# A minibinder against a Fido domain protein

The starting design is an 87-residue minibinder that meets its target with three helices. The target is a Fido domain-containing protein from Kiritimatiella glycovorans, possibly represented here by a single domain.

Target sequence: MGFRTYKNFSIGRIEQSLRGVQKEFDSINRRLSLHREDLTDEIVDHILEAYRFLNGLMGKGVDLFSLAGLHSLLELNHIVLCGTDMRTRMEYHESVLMARRKYTARIGRIRDWVIRNRERGDPYRTASIFYASALSQPQLFVEGNHRTGNIVLNYLLVSRNEPPYVMEPETAVGYLEISGRIKFSDRTILPGKVALNSVHGRHFARFLRESADAKFMEEEE

Starting binder: DDDDDDSLFFFFYVFMFLSVILEEHGGDISDDDLAELIEEYKKSMVKYISFLMDFYEERGKEKGTDPEIIARVYRYLERNRDRFEAL

The two are predicted to dock like this:
Amino acid sequence: MGFRTYKNFSIGRIEQSLRGVQKEFDSINRRLSLHREDLTDEIVDHILEAYRFLNGLMGKGVDLFSLAGLHSLLELNHIVLCGTDMRTRMEYHESVLMARRKYTARIGRIRDWVIRNRERGDPYRTASIFYASALSQPQLFVEGNHRTGNIVLNYLLVSRNEPPYVMEPETAVGYLEISGRIKFSDRTILPGKVALNSVHGRHFARFLRESADAKFMEEEE
Amino acid sequence: DDDDDDSLFFFFYVFMFLSVILEEHGGDISDDDLAELIEEYKKSMVKYISFLMDFYEERGKEKGTDPEIIARVYRYLERNRDRFEAL
């Protein structure tokens, strides 16, 4: 078990970056091949709550890819969709769990691959393959695959002492274009299969390496 | 009732655990190895649910959520933790 450089994501710096993207989103959207839904205040708030949750998990030493930790990936997805408002969470709890059948059907193979590979080789390749596995058809979750996938790939990077990627005004077009191409691939991307030969997967790994930034992590003292 | 709902959520979590184990090991896991994985899963779930209890209580207080709702969520999670302890 290696020494981990990063402990907490900087909620403030992530918020600043996402609000920056939000302010420029019309301009960003006009530069995209496919129109994207607005980056609303609610969506930003939910992403920030998800990083608060992830900070707490990491502080307690919960491994997201342990057998118990797989429930935390599903909870992260619930938070990006519904936030941490308890009334909303309890009112729709059963419906959200039932809609997560897709998750249960696929997560075992993805976990098996991640566990075997996350301590070896290029962390950006591992993160890229996980993200592509979550987003390609059929997707891992019913909704929120981009947001949940980004947050979980950041866990994989930080666990290997690499900085996370958080969308910024300067990188948003690049991220959204590559993410969209992965999502609309006609091929199912299984761990250790398609992504190794995928031009889109290799582009995403390079993008992450070039665009990740340690400013999104709190300094350890 | 509420007890039936609690059992359904506990059952879902255990089903997901079993589904992952069967996918990773198939029918080629010994009884001793399975018992070790179950014990590891129990300990990890107790730890995880304890974290959930603290997290949602803290977020509820920070957001000014009705204390009765905070307590209801806390007791729901506590009942689930007890079930994993007894697993």
């Amino acid at each position: 078990m290696g020494f981990r450089t990063y402990k907490n994501f900087s909620i403030g710096r992530i918020e600043q970056s996402l609000r920056g993207v939000q302010k420029e989103f019309d301009s960003i959207n006009r530069r995209l091949s496919l129109h994207r839904e607005d980056l609303t205040d609610e969506i930003v708030d939910h992403i920030l709550e998800a990083y608060r949750f992830l900070n707490g998990l990491m502080g307690k030493g919960v491994d997201l890819f342990s057998l118990a930790g797989l429930h935390s990936l599903l909870e992260l997805n619930h938070i990006v969709l519904c936030g941490t408002d308890m009334r909303t969470r309890m009112e729709y709890h059963e419906s959200v769990l039932m809609a997560r059948r897709k998750y249960t059907a696929r997560i075992g193979r993805i976990r098996d691959w991640v566990i075997r590979n996350r301590e070896r080789g290029d962390p950006y390749r591992t993160a890229s393959i996980f993200y592509a596995s979550a987003l390609s058809q059929p997707q891992l979750f019913v909704e929120g695959n981009h947001r949940t996938g980004n947050i979980v790939l950041n866990y994989l990077l930080v666990s290997r002492n690499e900085p996370p990627y958080v969308m910024e005004p300067e990188t948003a077009v690049g991220y959204l274009e590559i993410s969209g191409r992965i999502k609309f691939s006609d091929r199912t991307i299984l761990p250790g299969k398609v992504a190794l030969n995928s031009v889109h997967g290799r582009h995403f790994a390079r993008f992450l390496r070039e665009s990740a930034d340690a400013k999104f992590m709190e300094e350890e003292e | 009732d509420d007890d039936d709902d609690d059992s359904l959520f506990f059952f879902f979590y255990v089903f997901m655990f079993l589904s992952v184990i069967l996918e990773e090991h198939g029918g080629d896991i010994s009884d001793d190895d399975l018992a070790e994985l179950i014990e590891e899963y129990k300990k990890s779930m107790v730890k995880y649910i304890s974290f959930l209890m603290d997290f949602y209580e803290e977020r509820g207080k920070e957001k000014g959520t009705d204390p009765e709702i905070i307590a209801r969520v806390y007791r729901y999670l506590e009942r689930n933790r007890d079930r994993f302890e007894a697993l």

Binder helix 1 lays hydrophobic side chains along target L67, L70, H71 and L74, while its E23 and E24 form salt bridges with target R109 and R111. Helix 2 sets its aromatic Y48, F51, F55 and Y56 across a surface that includes target F53, L57, H71, E75 and T84. Helix 3 covers target M86 and M90.

All structures and binding outcomes here are computed predictions, not measurements. Each trial applies script-chosen changes to the parent, the best design so far, and the changes are carried forward only where stated.

## The aromatic face of helix 2

Trial 1 makes Y56L+I69M, and computed binding goes down sharply. In the parent, binder Y56 hydrogen-bonds to target E75 and lies against T84 and M86, with binder I69 also touching that methionine. Leucine has neither ring nor hydroxyl, a plausible cause, but the variant cannot be placed reliably and I69M may contribute.

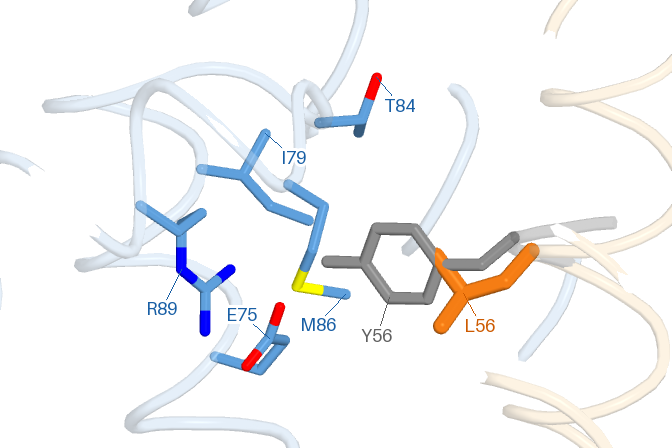
Y56L is shown with the old side chain gray, the new one orange, and target residues including E75, T84 and M86 blue. Throughout, dashed lines are the polar contacts of just the one model drawn; the discussion ignores those that don't recur across predictions.

Trial 2, Y48F+F51K, ranks far worse, with no dependable bound arrangement. Binder Y48 loses the hydroxyl that can bond to the backbone of target H71. At binder position 51, a charged chain replaces a ring resting on target F53, G56, L57 and K60, and may suit that largely nonpolar patch poorly.

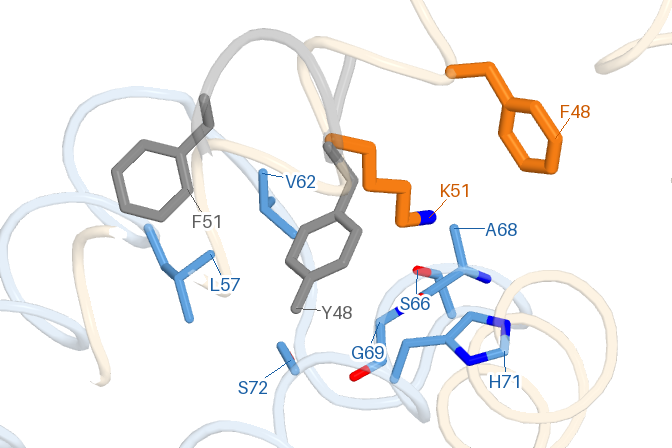
Y48F+F51K is laid onto the parent's pose near target L57, V62, H71 and S72.

In trial 3, Y13M+Y48R underperforms heavily in silico. Both binder tyrosines touch target H71 in the parent, and Y48 also meets target L57 and S72. A charge in that snug site is probably costly, although the variant's placement is too uncertain to show its contacts.

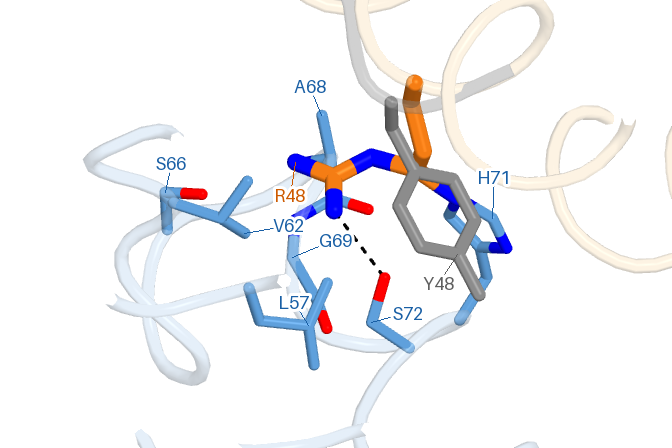
Y48R appears among target L57, A68, H71 and S72.

## Along helices 1 and 2

Trial 4 introduces S19P+R59N and ranks level with the parent. Binder position 19 gives up a faint touch on target T104. N59 trades the salt bridge with target E49 for a hydrogen bond to T84, while binder K63 makes the opposite swap, which may compensate.

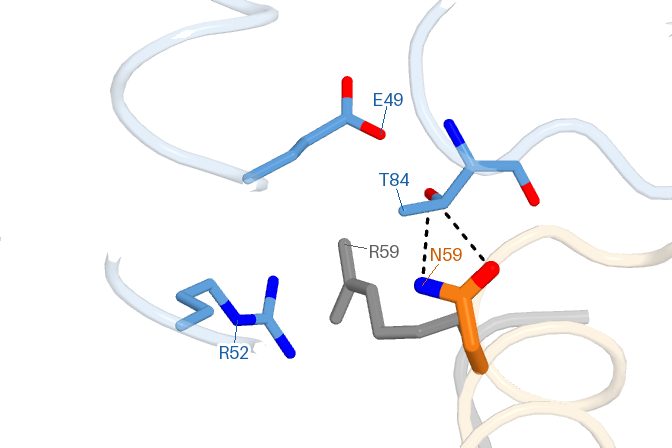
R59N is shown beside target E49, R52 and T84.

With V20L+F51I in trial 5, computed binding holds about steady. Binder L20 keeps target L67 and reaches L70 instead of G108. The smaller I51 retains only target K60, while binder L52 gains target E75. In this pairing, at least, a ring at position 51 is dispensable.

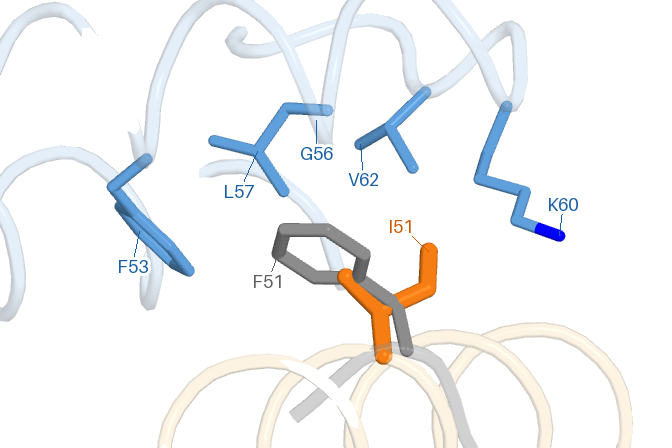
F51I faces target F53, G56, L57 and K60.

Trial 6, F12Y+E24Q, leaves the ranking essentially unchanged. Binder residue 12 moves from target L74 to L97 and R100, hydrogen-bonding to the latter's backbone. Binder Q24 replaces the salt bridge to target R111 with a hydrogen bond and removes a like charge beside D112, so lost attraction and relieved repulsion may cancel.

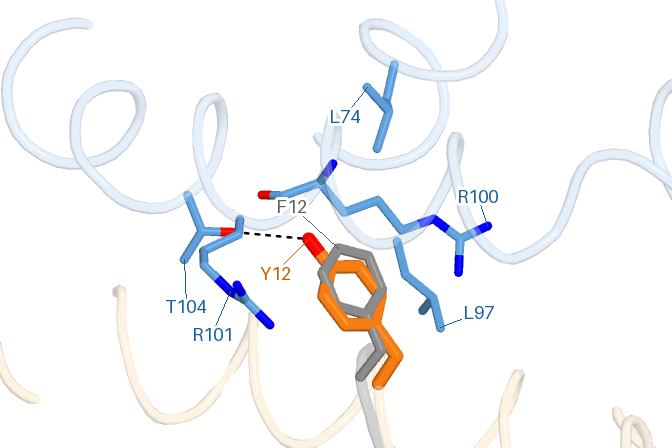
F12Y is drawn with target L74, L97, R100 and T104.

Trial 7 makes F17Y+R59I and performs much like the parent in silico. Binder Y17 stays on target L67. I59 loses the salt bridge to target E49 and leans on R52 and T84, while binder E58 and E62 gain salt bridges to target R52. This edge seems able to rearrange its charge pairs.

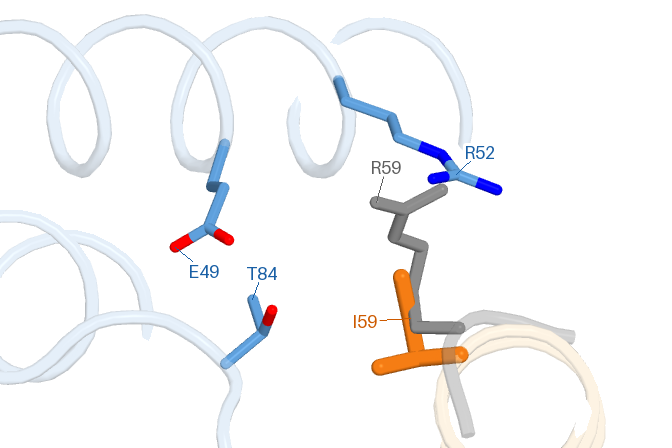
R59I sits near target E49, R52 and T84.

For trial 8, F51M+I70M, computed binding goes down. Both methionines keep their predecessors' partners: target F53, G56, L57 and K60 for binder M51, and target M86 for binder M70. Binder Y48 loses its hydrogen bond to target H71, but that also happens without penalty in trials 4, 6 and 7. The contacts do not explain the drop.

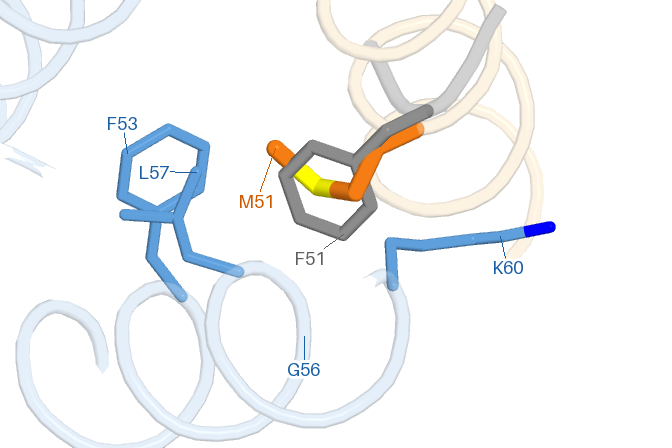
F51M is shown against target F53, G56, L57 and K60.

Trial 9, F12R+S19A, ranks about the same as the parent. Binder R12 contacts target L97 instead of L74, and A19 grazes target T104 as serine does. As in trial 6, a more polar residue at position 12 appears able to find another resting place.

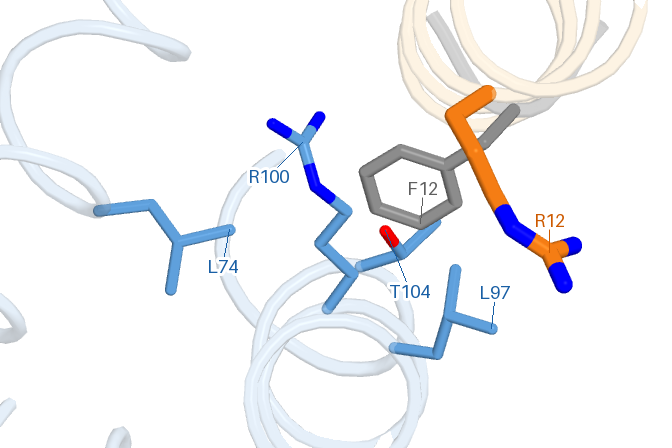
F12R appears with target L74, L97, R100 and T104.

## The start of helix 1

Trial 10, F9T+Y13P, ranks better and becomes the parent. Binder F9 has no lasting contact, whereas T9 touches target L97 and hydrogen-bonds through its backbone to target R89. P13 gives up target H71, and binder M16 leaves target L70, H71 and Y103. In exchange, binder S7 and L8 reach target M90, and binder F10 reaches target E75. Proline interrupts helical hydrogen bonding and may redirect this segment, but neither change is tested alone.

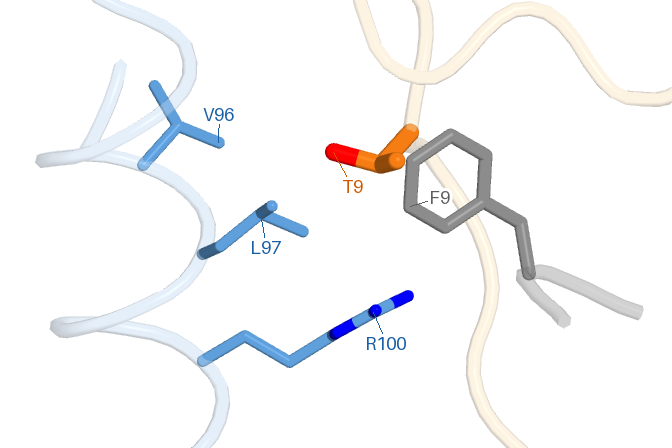
F9T is shown near target V96, L97 and R100, with the old binder laid onto the new pose.

## Around target H71 and E75

Trial 11 adds K47R+Y56F, and computed binding falls steeply. Binder R47 loses the lysine's hydrogen bond to the backbone of target K60. F56 still lies against target E75, T84 and M86 but cannot hydrogen-bond to E75, and binder S7 and T9 lose their new contacts. The result suggests that these polar links matter, without separating their contributions.

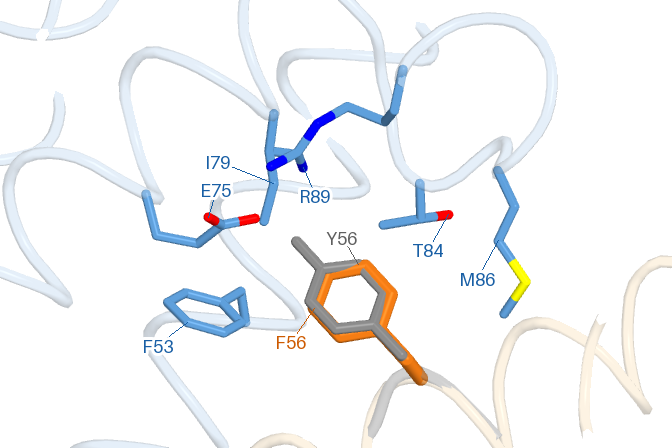
Y56F is drawn among target F53, E75, T84 and M86.

In trial 12, F17W+Y56S ranks far worse and yields no trustworthy placement. Binder F17 contacts target L70, T104, I107 and G108 in this parent, where tryptophan may be too bulky. Serine at binder position 56 is probably too short to reach target E75 or cover M86.

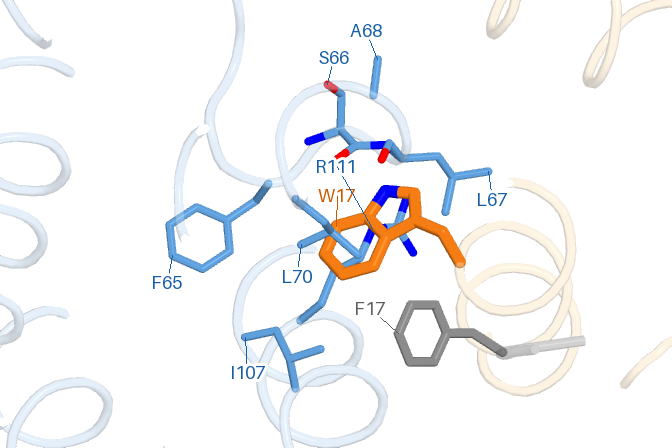
F17W is overlaid on the parent's pose near target L67, L70 and I107.

Trial 13, F15M+M45H, underperforms by a wide margin in silico. Binder F15 has no stable partner in the parent, while M45 rests on target A68 and H71. Suspicion therefore falls on the more rigid, polar histidine, though the variant has no reliable model to confirm it.

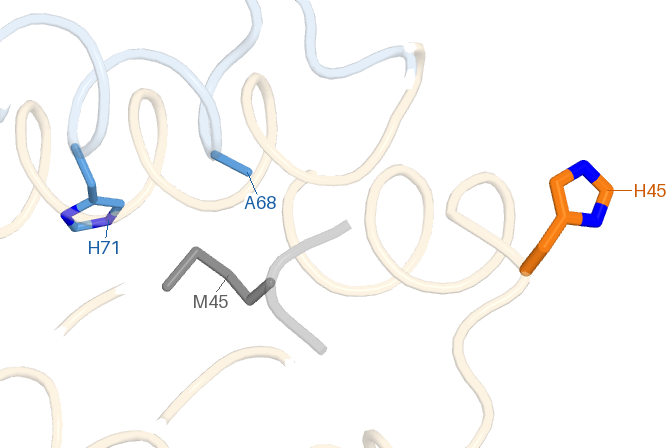
M45H is laid onto the parent's pose beside target A68 and H71.

With F15T+Y48P in trial 14, computed binding goes far down and the bound arrangement is uncertain. Proline removes the binder ring that contacts target F53, L57, H71 and S72. It may also distort helix 2 in the middle of its binding face.

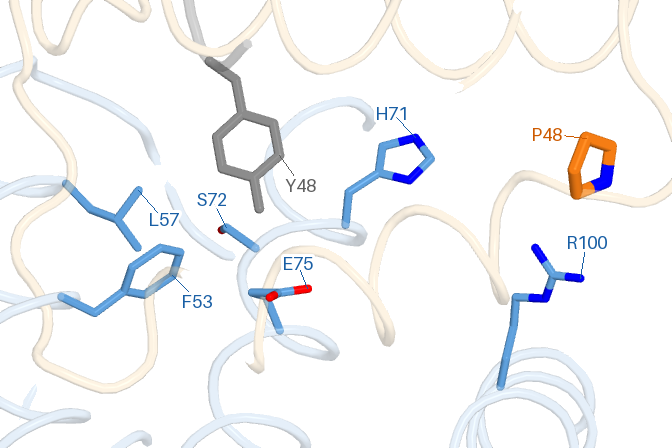
Y48P is superimposed on the parent's pose near target F53, L57, H71 and S72.

Trial 15, P13Q+L52K, outperforms the parent in silico, and both changes are carried forward. Binder Q13 regains target H71. K52 keeps target F53 and adds E75, where a positive charge may be welcome, though no salt bridge is seen. The pose also shifts: binder L8 moves from target M90 to Y92, binder T9 hydrogen-bonds to target R100 instead of R89, and binder F15 meets target T104. The gain cannot be assigned to either change alone.

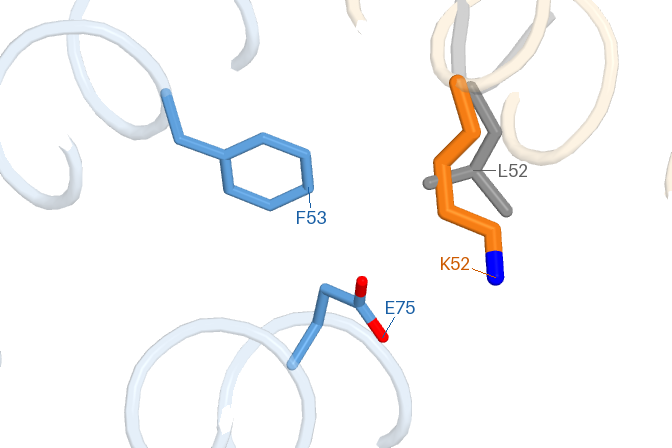
L52K is shown with target F53 and E75.

Trial 16 makes M16L+F55W, with little effect on computed binding. Binder L16 keeps target H71 and Y103 and exchanges L70 for T104. W55 covers target R52, F53 and T84 just as phenylalanine does, so both sites appear to tolerate a similar hydrophobic group.

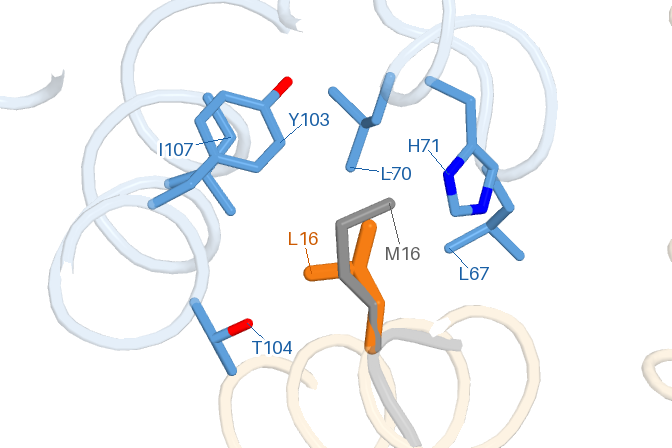
M16L sits among target L70, H71, Y103 and T104.

## The whole interface

The best design comes from trial 15. It carries F9T+Y13Q+L52K relative to the start, ranks far better, and has a confidently predicted interface.

Final binder: DDDDDDSLTFFFQVFMFLSVILEEHGGDISDDDLAELIEEYKKSMVKYISFKMDFYEERGKEKGTDPEIIARVYRYLERNRDRFEAL

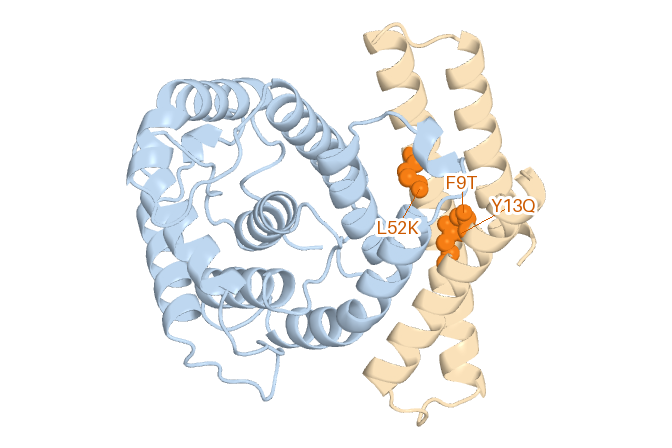
The final complex shows the target in pale blue and the binder in pale orange, with the F9T+Y13Q+L52K side chains as orange spheres.

The predictions favor keeping binder Y48 against target H71 and Y56 hydrogen-bonded to target E75. Every variant that replaces either tyrosine ranks far worse, even with phenylalanine, though each also carries a second change. With the same caveat, they favor methionine at binder position 45 and lysine at 47. Near target F53, they accept phenylalanine or isoleucine at binder position 51 and a large aromatic at 55, and the best design has lysine at 52.

On helix 1, the favored design keeps hydrophobic side chains at 16, 17, 20 and 21 around target L67 and L70, E23 beside target R109, and uncharged polar residues at 9 and 13. Helix 3 supplies mostly nonpolar cover for target M86 and M90. Binder positions 12, 19, 24 and 59 tolerate the substitutions tried. The predictions argue against replacing either central tyrosine and, less firmly, against histidine at 45, arginine at 47, and lysine or methionine at 51.